# Reading the interface of a minibinder against a bacterial DUF501 protein

The target is a bacterial DUF501 domain-containing protein, or possibly one domain of it: MSSIFRDVVKLQIGRTPKGDFKVVRLCKFGFPQVIKNPPLVGNKPFPTTFWLTCPHLVKEVSRLEEAGFITFFEEKLKRNERLKRQYLKAHSFERMLRKPFIPKDLSFPIKRKLLSVGVGGIEKPLGVKCLHLHLASFLGGGYNPIGREVLKLLPSLECRDNFCEKLLK

The starting design is an 82-residue minibinder: MELSEEERRRLREFFAEQLSEVHEEFLERAGEDPEARRRAERFFANTIETSAEGARGFSDEELLEVARGLARLLRRLMRRYR

Structure prediction before any mutation:
């Protein structure tokens, strides 16, 4: 049964959401910030478990990427063995979340993909890919040390102007 | 981190209480048709469940702010479909 949030998420991301997501984090204005997706949409793999929907968070994280923080975190993972170990656990945590929802009769290539890729479908264990994936995971209640560090770099978790309310018009 | 079942129940009860006035407004809109009233009840139950899940980690003050925001959102959407 639908809720108010499906229409809202559609407006926030500018397209119809692909699957039966759950909202797992709201901002103080009552709008979704993070949704949790199923690992399959129809018979197609969807390994992006957590997704940022808040336009403010998407914009601020994109600014960090433009400032070079993807490379910064990749270098930090090379030099910090504790952070590296935690990051590998983040990939394992994402795979663990998917496993119960993979049907036994799913085609082998799709099943293999869902059981092997990490956060957001990342194939290289020490690659970061994008920061949106990691922040979404952390804010959504997942285990993600890169997401924790990204949060510390943000100026704020919420917009100042209740931007999403304007989308309703 | 996953919410315990006890924490989920507490948050559901909190949002049910905070949104009770808006809930009554939705039922008034549904009128006396039993099917329309059941649809409104299911819609609200789903909204409460999602709100409890989405409000993890907020302080009590922040939860009140979220509830006020949800009430505004629900009333705004109700007016659009009037």

The site includes a target helix carrying I4, F5 and V8, a strand from V23 to L26, the following loop through F31, and E165 and L168 near the C terminus. The binder covers it with helix 2, helix 3 and the loop between them. All structures and binding changes here are predictions from a computational model, and none is an experimental observation.

## Helices 2 and 3 across the site

Trial 1 makes the replacement T47I in helix 2, and computed binding goes up. The threonine only grazes target S3, I4 and F5, whereas isoleucine settles against I4 and F5. Trading a hydroxyl for more hydrocarbon plausibly suits this greasy patch, even though binder F43, L70 and L73 lose contact with target S3, F5 and L168, respectively. T47I is carried forward.

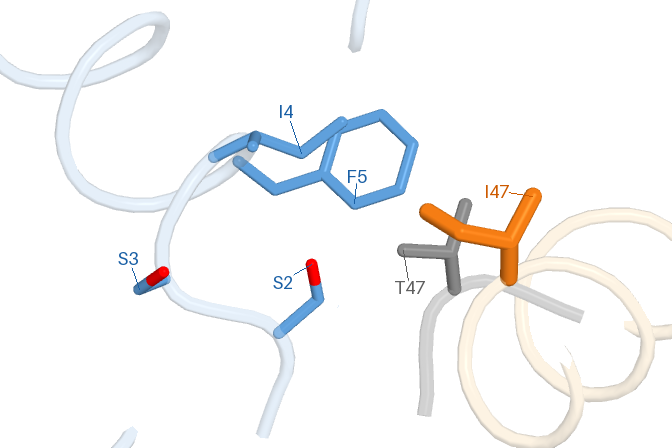
T47I beside target S2, S3, I4 and F5, with the old side chain in gray, the new one in orange and target residues in blue. Throughout, dashed lines are the polar contacts of just the one model drawn; the text follows the consensus of the predictions, so the two can differ.

Trial 2, E65D/L70A in helix 3, is inferior by the score to the best design so far and is dropped. Binder E65 rests against target K28, which the shorter aspartate hardly reaches. Binder L70 lies on target L26 and G30, while alanine only skims F29 and G30. Both replacements shorten a contacting side chain, so lost packing is a likely cause, but the blame cannot be divided.

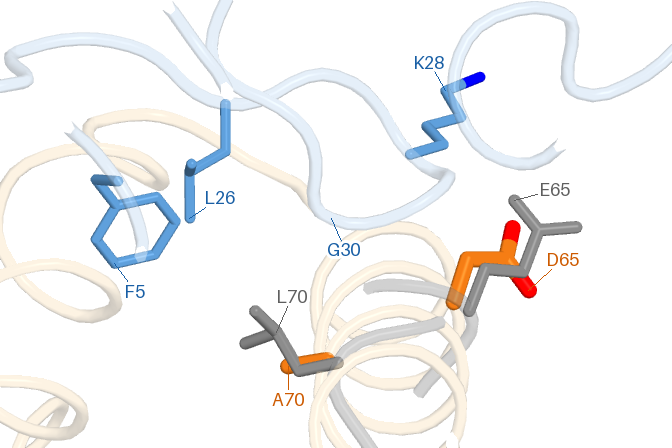
E65D/L70A with target F5, L26, K28 and G30.

## Around the target strand and G141

Trial 3, E53V in helix 2, leaves computed binding about the same. The glutamate brushes target V23 and V24, and valine makes fuller nonpolar contact with V24. That extra contact apparently adds little overall, and E53 stays.

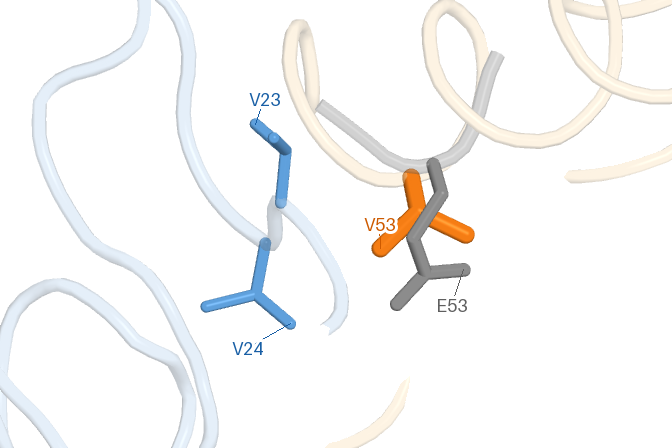
E53V next to target V23 and V24.

Trial 4, G54K in helix 2, is strongly disfavored by the calculation. The glycine forms a backbone-to-backbone hydrogen bond with target L26, and with lysine the model finds no reliable placement for the binder. Backbones this close probably leave no room for a long side chain, so G54 is retained.

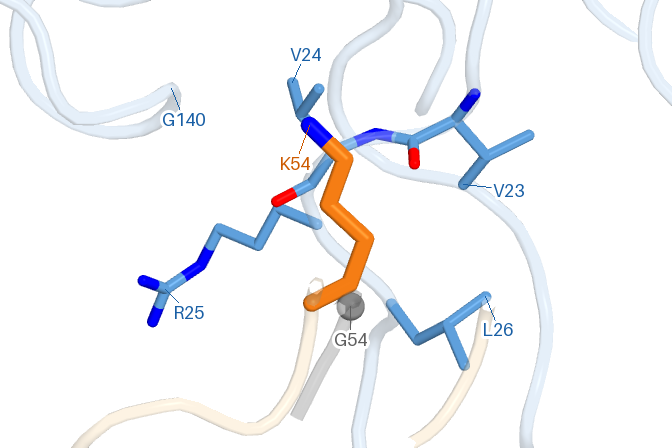
G54K laid onto the earlier design's pose, with target V23, V24, R25, L26 and G140.

Trial 5 puts M1Q at the binder's N terminus, and the result is more likely to bind, by the model. Either residue makes the same backbone hydrogen bond with target G141. Elsewhere, binder F58 gains contact with target R25, and binder I47 loses it with target F5. These shifts do not clearly explain the gain. M1Q joins T47I in the best design so far.

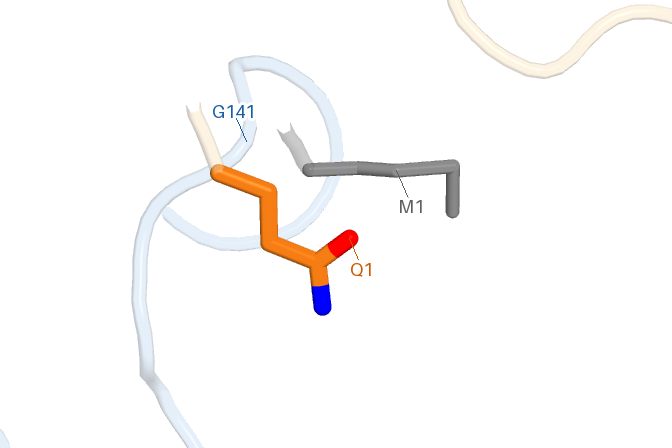
M1Q beside target G141.

## The nonpolar surface from I4 to F31

With trial 6, I47K, computed binding falls sharply. In the best design so far, I47 sits only lightly against target I4, yet the lysine variant has no dependable bound arrangement. A charge is probably costly beside target I4 and F5, which fits isoleucine also outdoing the polar threonine. I47 stays.

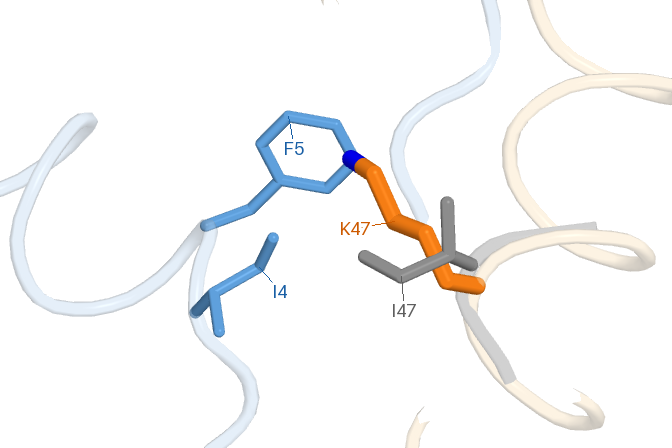
I47K with target I4 and F5.

Trial 7, L70M/L73A in helix 3, is far inferior by the score. Binder L70 covers target L26 and G30, and binder L73 meets target F31; the variant cannot be placed with confidence. Alanine removes nonpolar bulk and methionine is more flexible than leucine, so either could loosen the fit. Both leucines are kept.

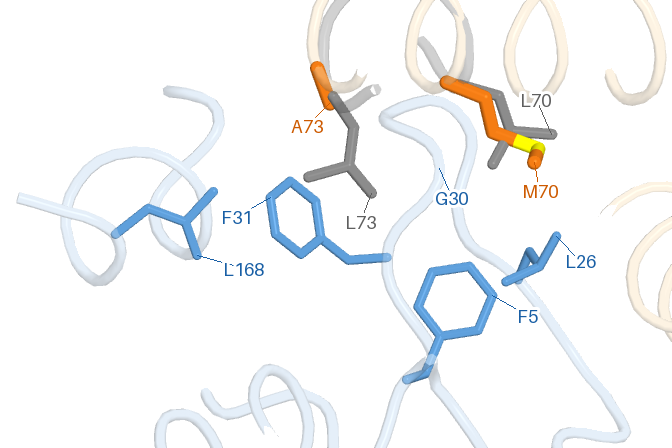
L70M/L73A overlaid on the earlier design's pose, with target F5, L26, G30, F31 and L168.

Trial 8, L70Q/Y81W in the same helix, is predicted to bind more weakly. Glutamine keeps the contacts with target L26 and G30 and adds a hydrogen bond to the G30 backbone. Tryptophan gives up the tyrosine's hydrogen bond to target D7 and leans on I4 instead. Binder L74 also reaches target I4, while binder F58 leaves target R25. Burying a polar amide or losing the D7 bond may outweigh the new contacts, but the trial cannot separate these. Neither replacement is kept.

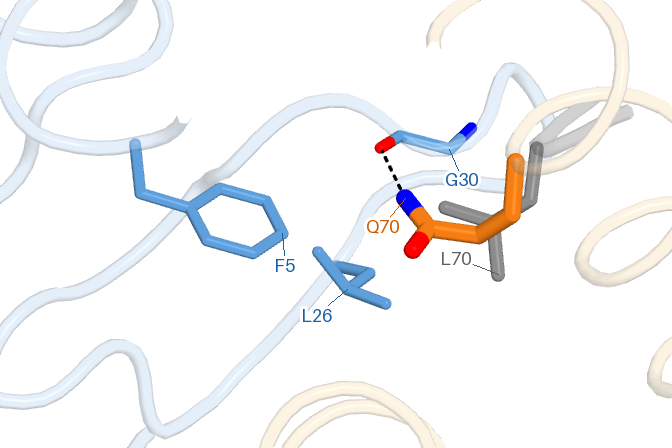
L70Q among target F5, L26 and G30.

## The binder's connecting loop and its flanking helices

Trial 9, F58M in the connecting loop, is disfavored by the calculation. The phenylalanine lies against target R25, whereas methionine makes only glancing contact with L26. A flat ring may suit the arginine side chain better than a flexible thioether does. Binder I47 regains target F5, evidently without making up the difference, and F58 remains.

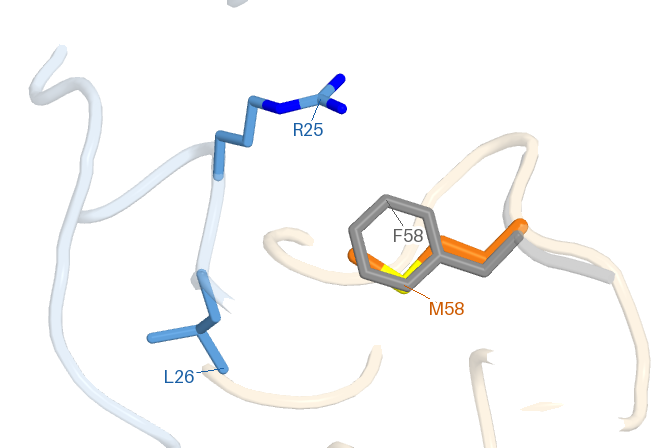
F58M near target R25 and L26.

Trial 10, N46Y in helix 2, is less likely to bind, by the model. The asparagine has no consistent partner at this stage. Tyrosine reaches target F5, as does binder I47, but the backbone hydrogen bond between binder Q1 and target G141 disappears. The larger ring may shift how the binder sits, buying a local contact at a cost elsewhere. N46 stays.

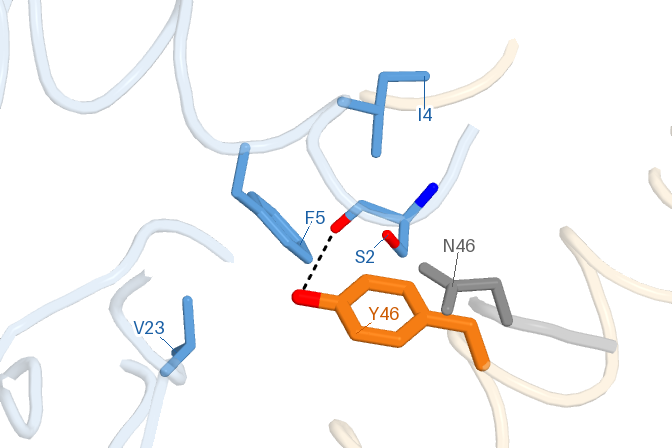
N46Y with target S2, I4, F5 and V23.

Trial 11 combines S51Y/G69L, and computed binding goes down steeply. Binder S51, in helix 2, just reaches target L26, and binder G69, in helix 3, skims target K28, F29 and G30. The variant yields no trustworthy complex and is discarded. Crowding is a reasonable inference, since both small residues become bulky, although either one could be responsible.

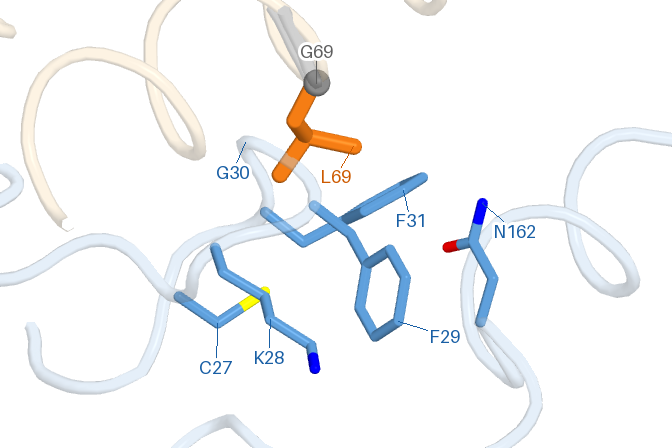
G69L laid onto the earlier design's pose, with target C27 through F31 and N162.

## The target's C terminus and the rim of the site

Trial 12, S51A/R76K, is superior by the score. Alanine touches target L26 as lightly as serine does. In helix 3, R76 has a salt bridge with target E165 and rests on L168, while lysine lies against both without the salt bridge. Binder I47 also regains target F5. Alanine's preference for helices or the lysine's fit could help, but neither is tested alone. Both are carried forward.

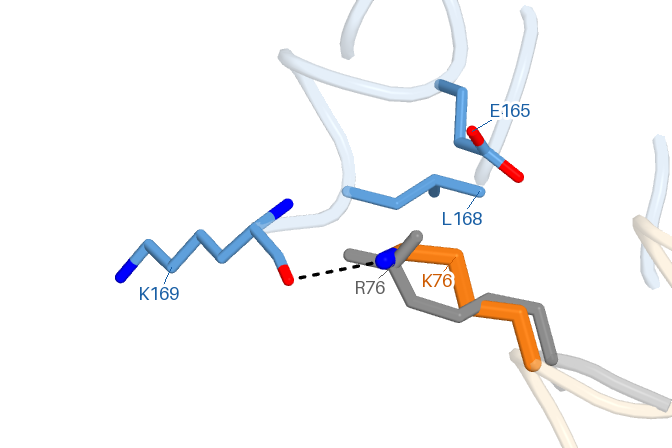
R76K beside target E165, L168 and K169.

Trial 13, R56P in the connecting loop, is neither favored nor disfavored by the calculation. The arginine hydrogen-bonds to the backbones of target V24 and G140. Proline cannot donate such bonds and merely brushes V24, and binder E53 loses its packing there too. The contacts do not explain the lack of a penalty, though a stiffer loop might compensate. R56 is retained.

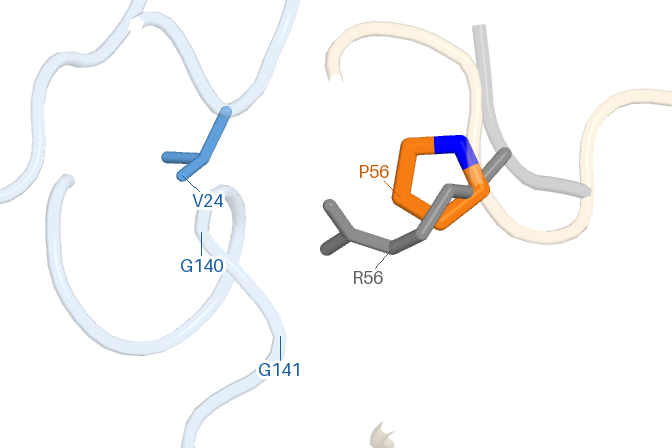
R56P with target V24, G140 and G141.

Trial 14, R80Q in helix 3, is predicted to bind far more weakly. The arginine lies along target L168 and hydrogen-bonds to its backbone; with glutamine, the model cannot settle on a binding mode. Arginine's reach and positive charge probably suit the backbone oxygens at the end of the target chain, so the shorter, neutral amide would be a poor substitute. R80 stays.

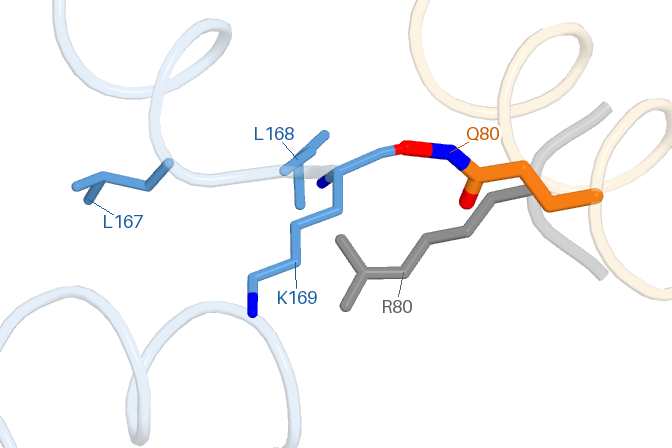
R80Q near target L167, L168 and K169.

## Side chains facing I4, V8 and F31

Trial 15, F43L in helix 2, is predicted to bind more tightly. Both side chains sit against target I4, and the differences appear in helix 3, where binder L70 gains target F5 and binder L77 gains target V8. The smaller leucine may let that helix seat more closely while keeping I4 covered. F43L is carried forward.

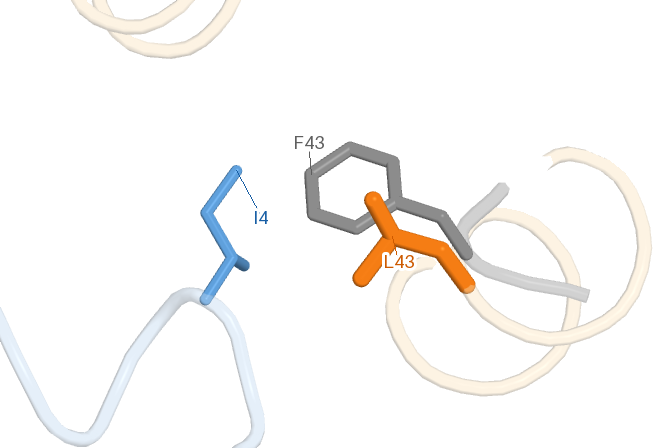
F43L against target I4.

Trial 16, L73I in helix 3, is about level by the score with the best design so far. Leucine contacts target F31, and isoleucine adds G30 and L168. Binder F58 and E62 now meet target K28, and binder V66 forms a backbone hydrogen bond with it, while binder L77 loses target L168. The broader contact brings no clear benefit, perhaps because isoleucine is less at home in a helix. L73 stays.

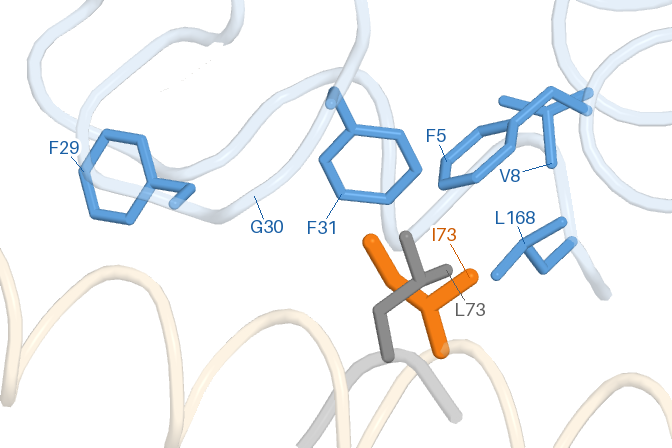
L73I among target F5, V8, F29, G30, F31 and L168.

## The interface as a whole

The overall best design comes from trial 15 and carries M1Q/F43L/T47I/S51A/R76K. It is far superior to the start by the score, and its interface is predicted with confidence.

Its sequence is: QELSEEERRRLREFFAEQLSEVHEEFLERAGEDPEARRRAERLFANIIETAAEGARGFSDEELLEVARGLARLLRKLMRRYR

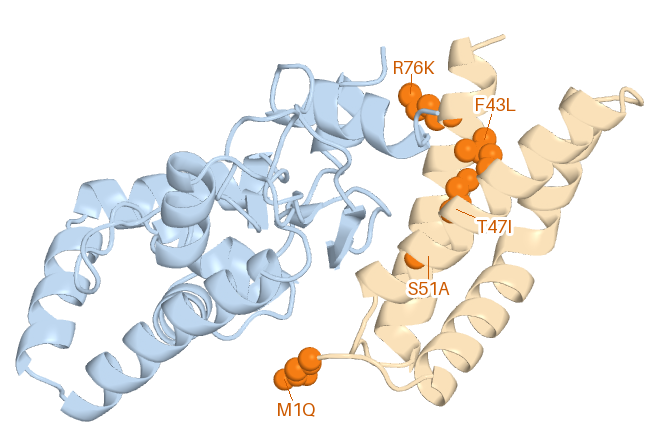
The final complex, with the target in pale blue, the binder in pale orange and side chains that differ from the start as orange spheres.

The predictions favor a nonpolar, largely aliphatic center. Binder L43, I47, L74 and L77 join binder F26 around target I4, binder T50 and L70 cover target F5, and binder L73 meets target F31. Leucine is preferred to phenylalanine at 43, and isoleucine to threonine or lysine at 47, while 73 accepts leucine or isoleucine.

Along the target strand, the model favors glycine at binder position 54 for the backbone bond to target L26, and an aromatic ring at 58 against target R25. Binder positions 53 and 56 tolerate the replacements tried. At the target's C terminus, it favors arginine at binder position 80, which in the final design bonds to the backbones of target L168 and K169. Nearby, binder R72 forms a salt bridge with target E165, and binder K76 is favored when introduced together with A51.

The clearest things to avoid in the binder, by these predictions, are lysine at 47 or 54 and glutamine at 80, followed by tyrosine at 46 and methionine at 58. Paired replacements also warn against enlarging 51 and 69, replacing L70 or trimming L73, though their individual costs remain unresolved.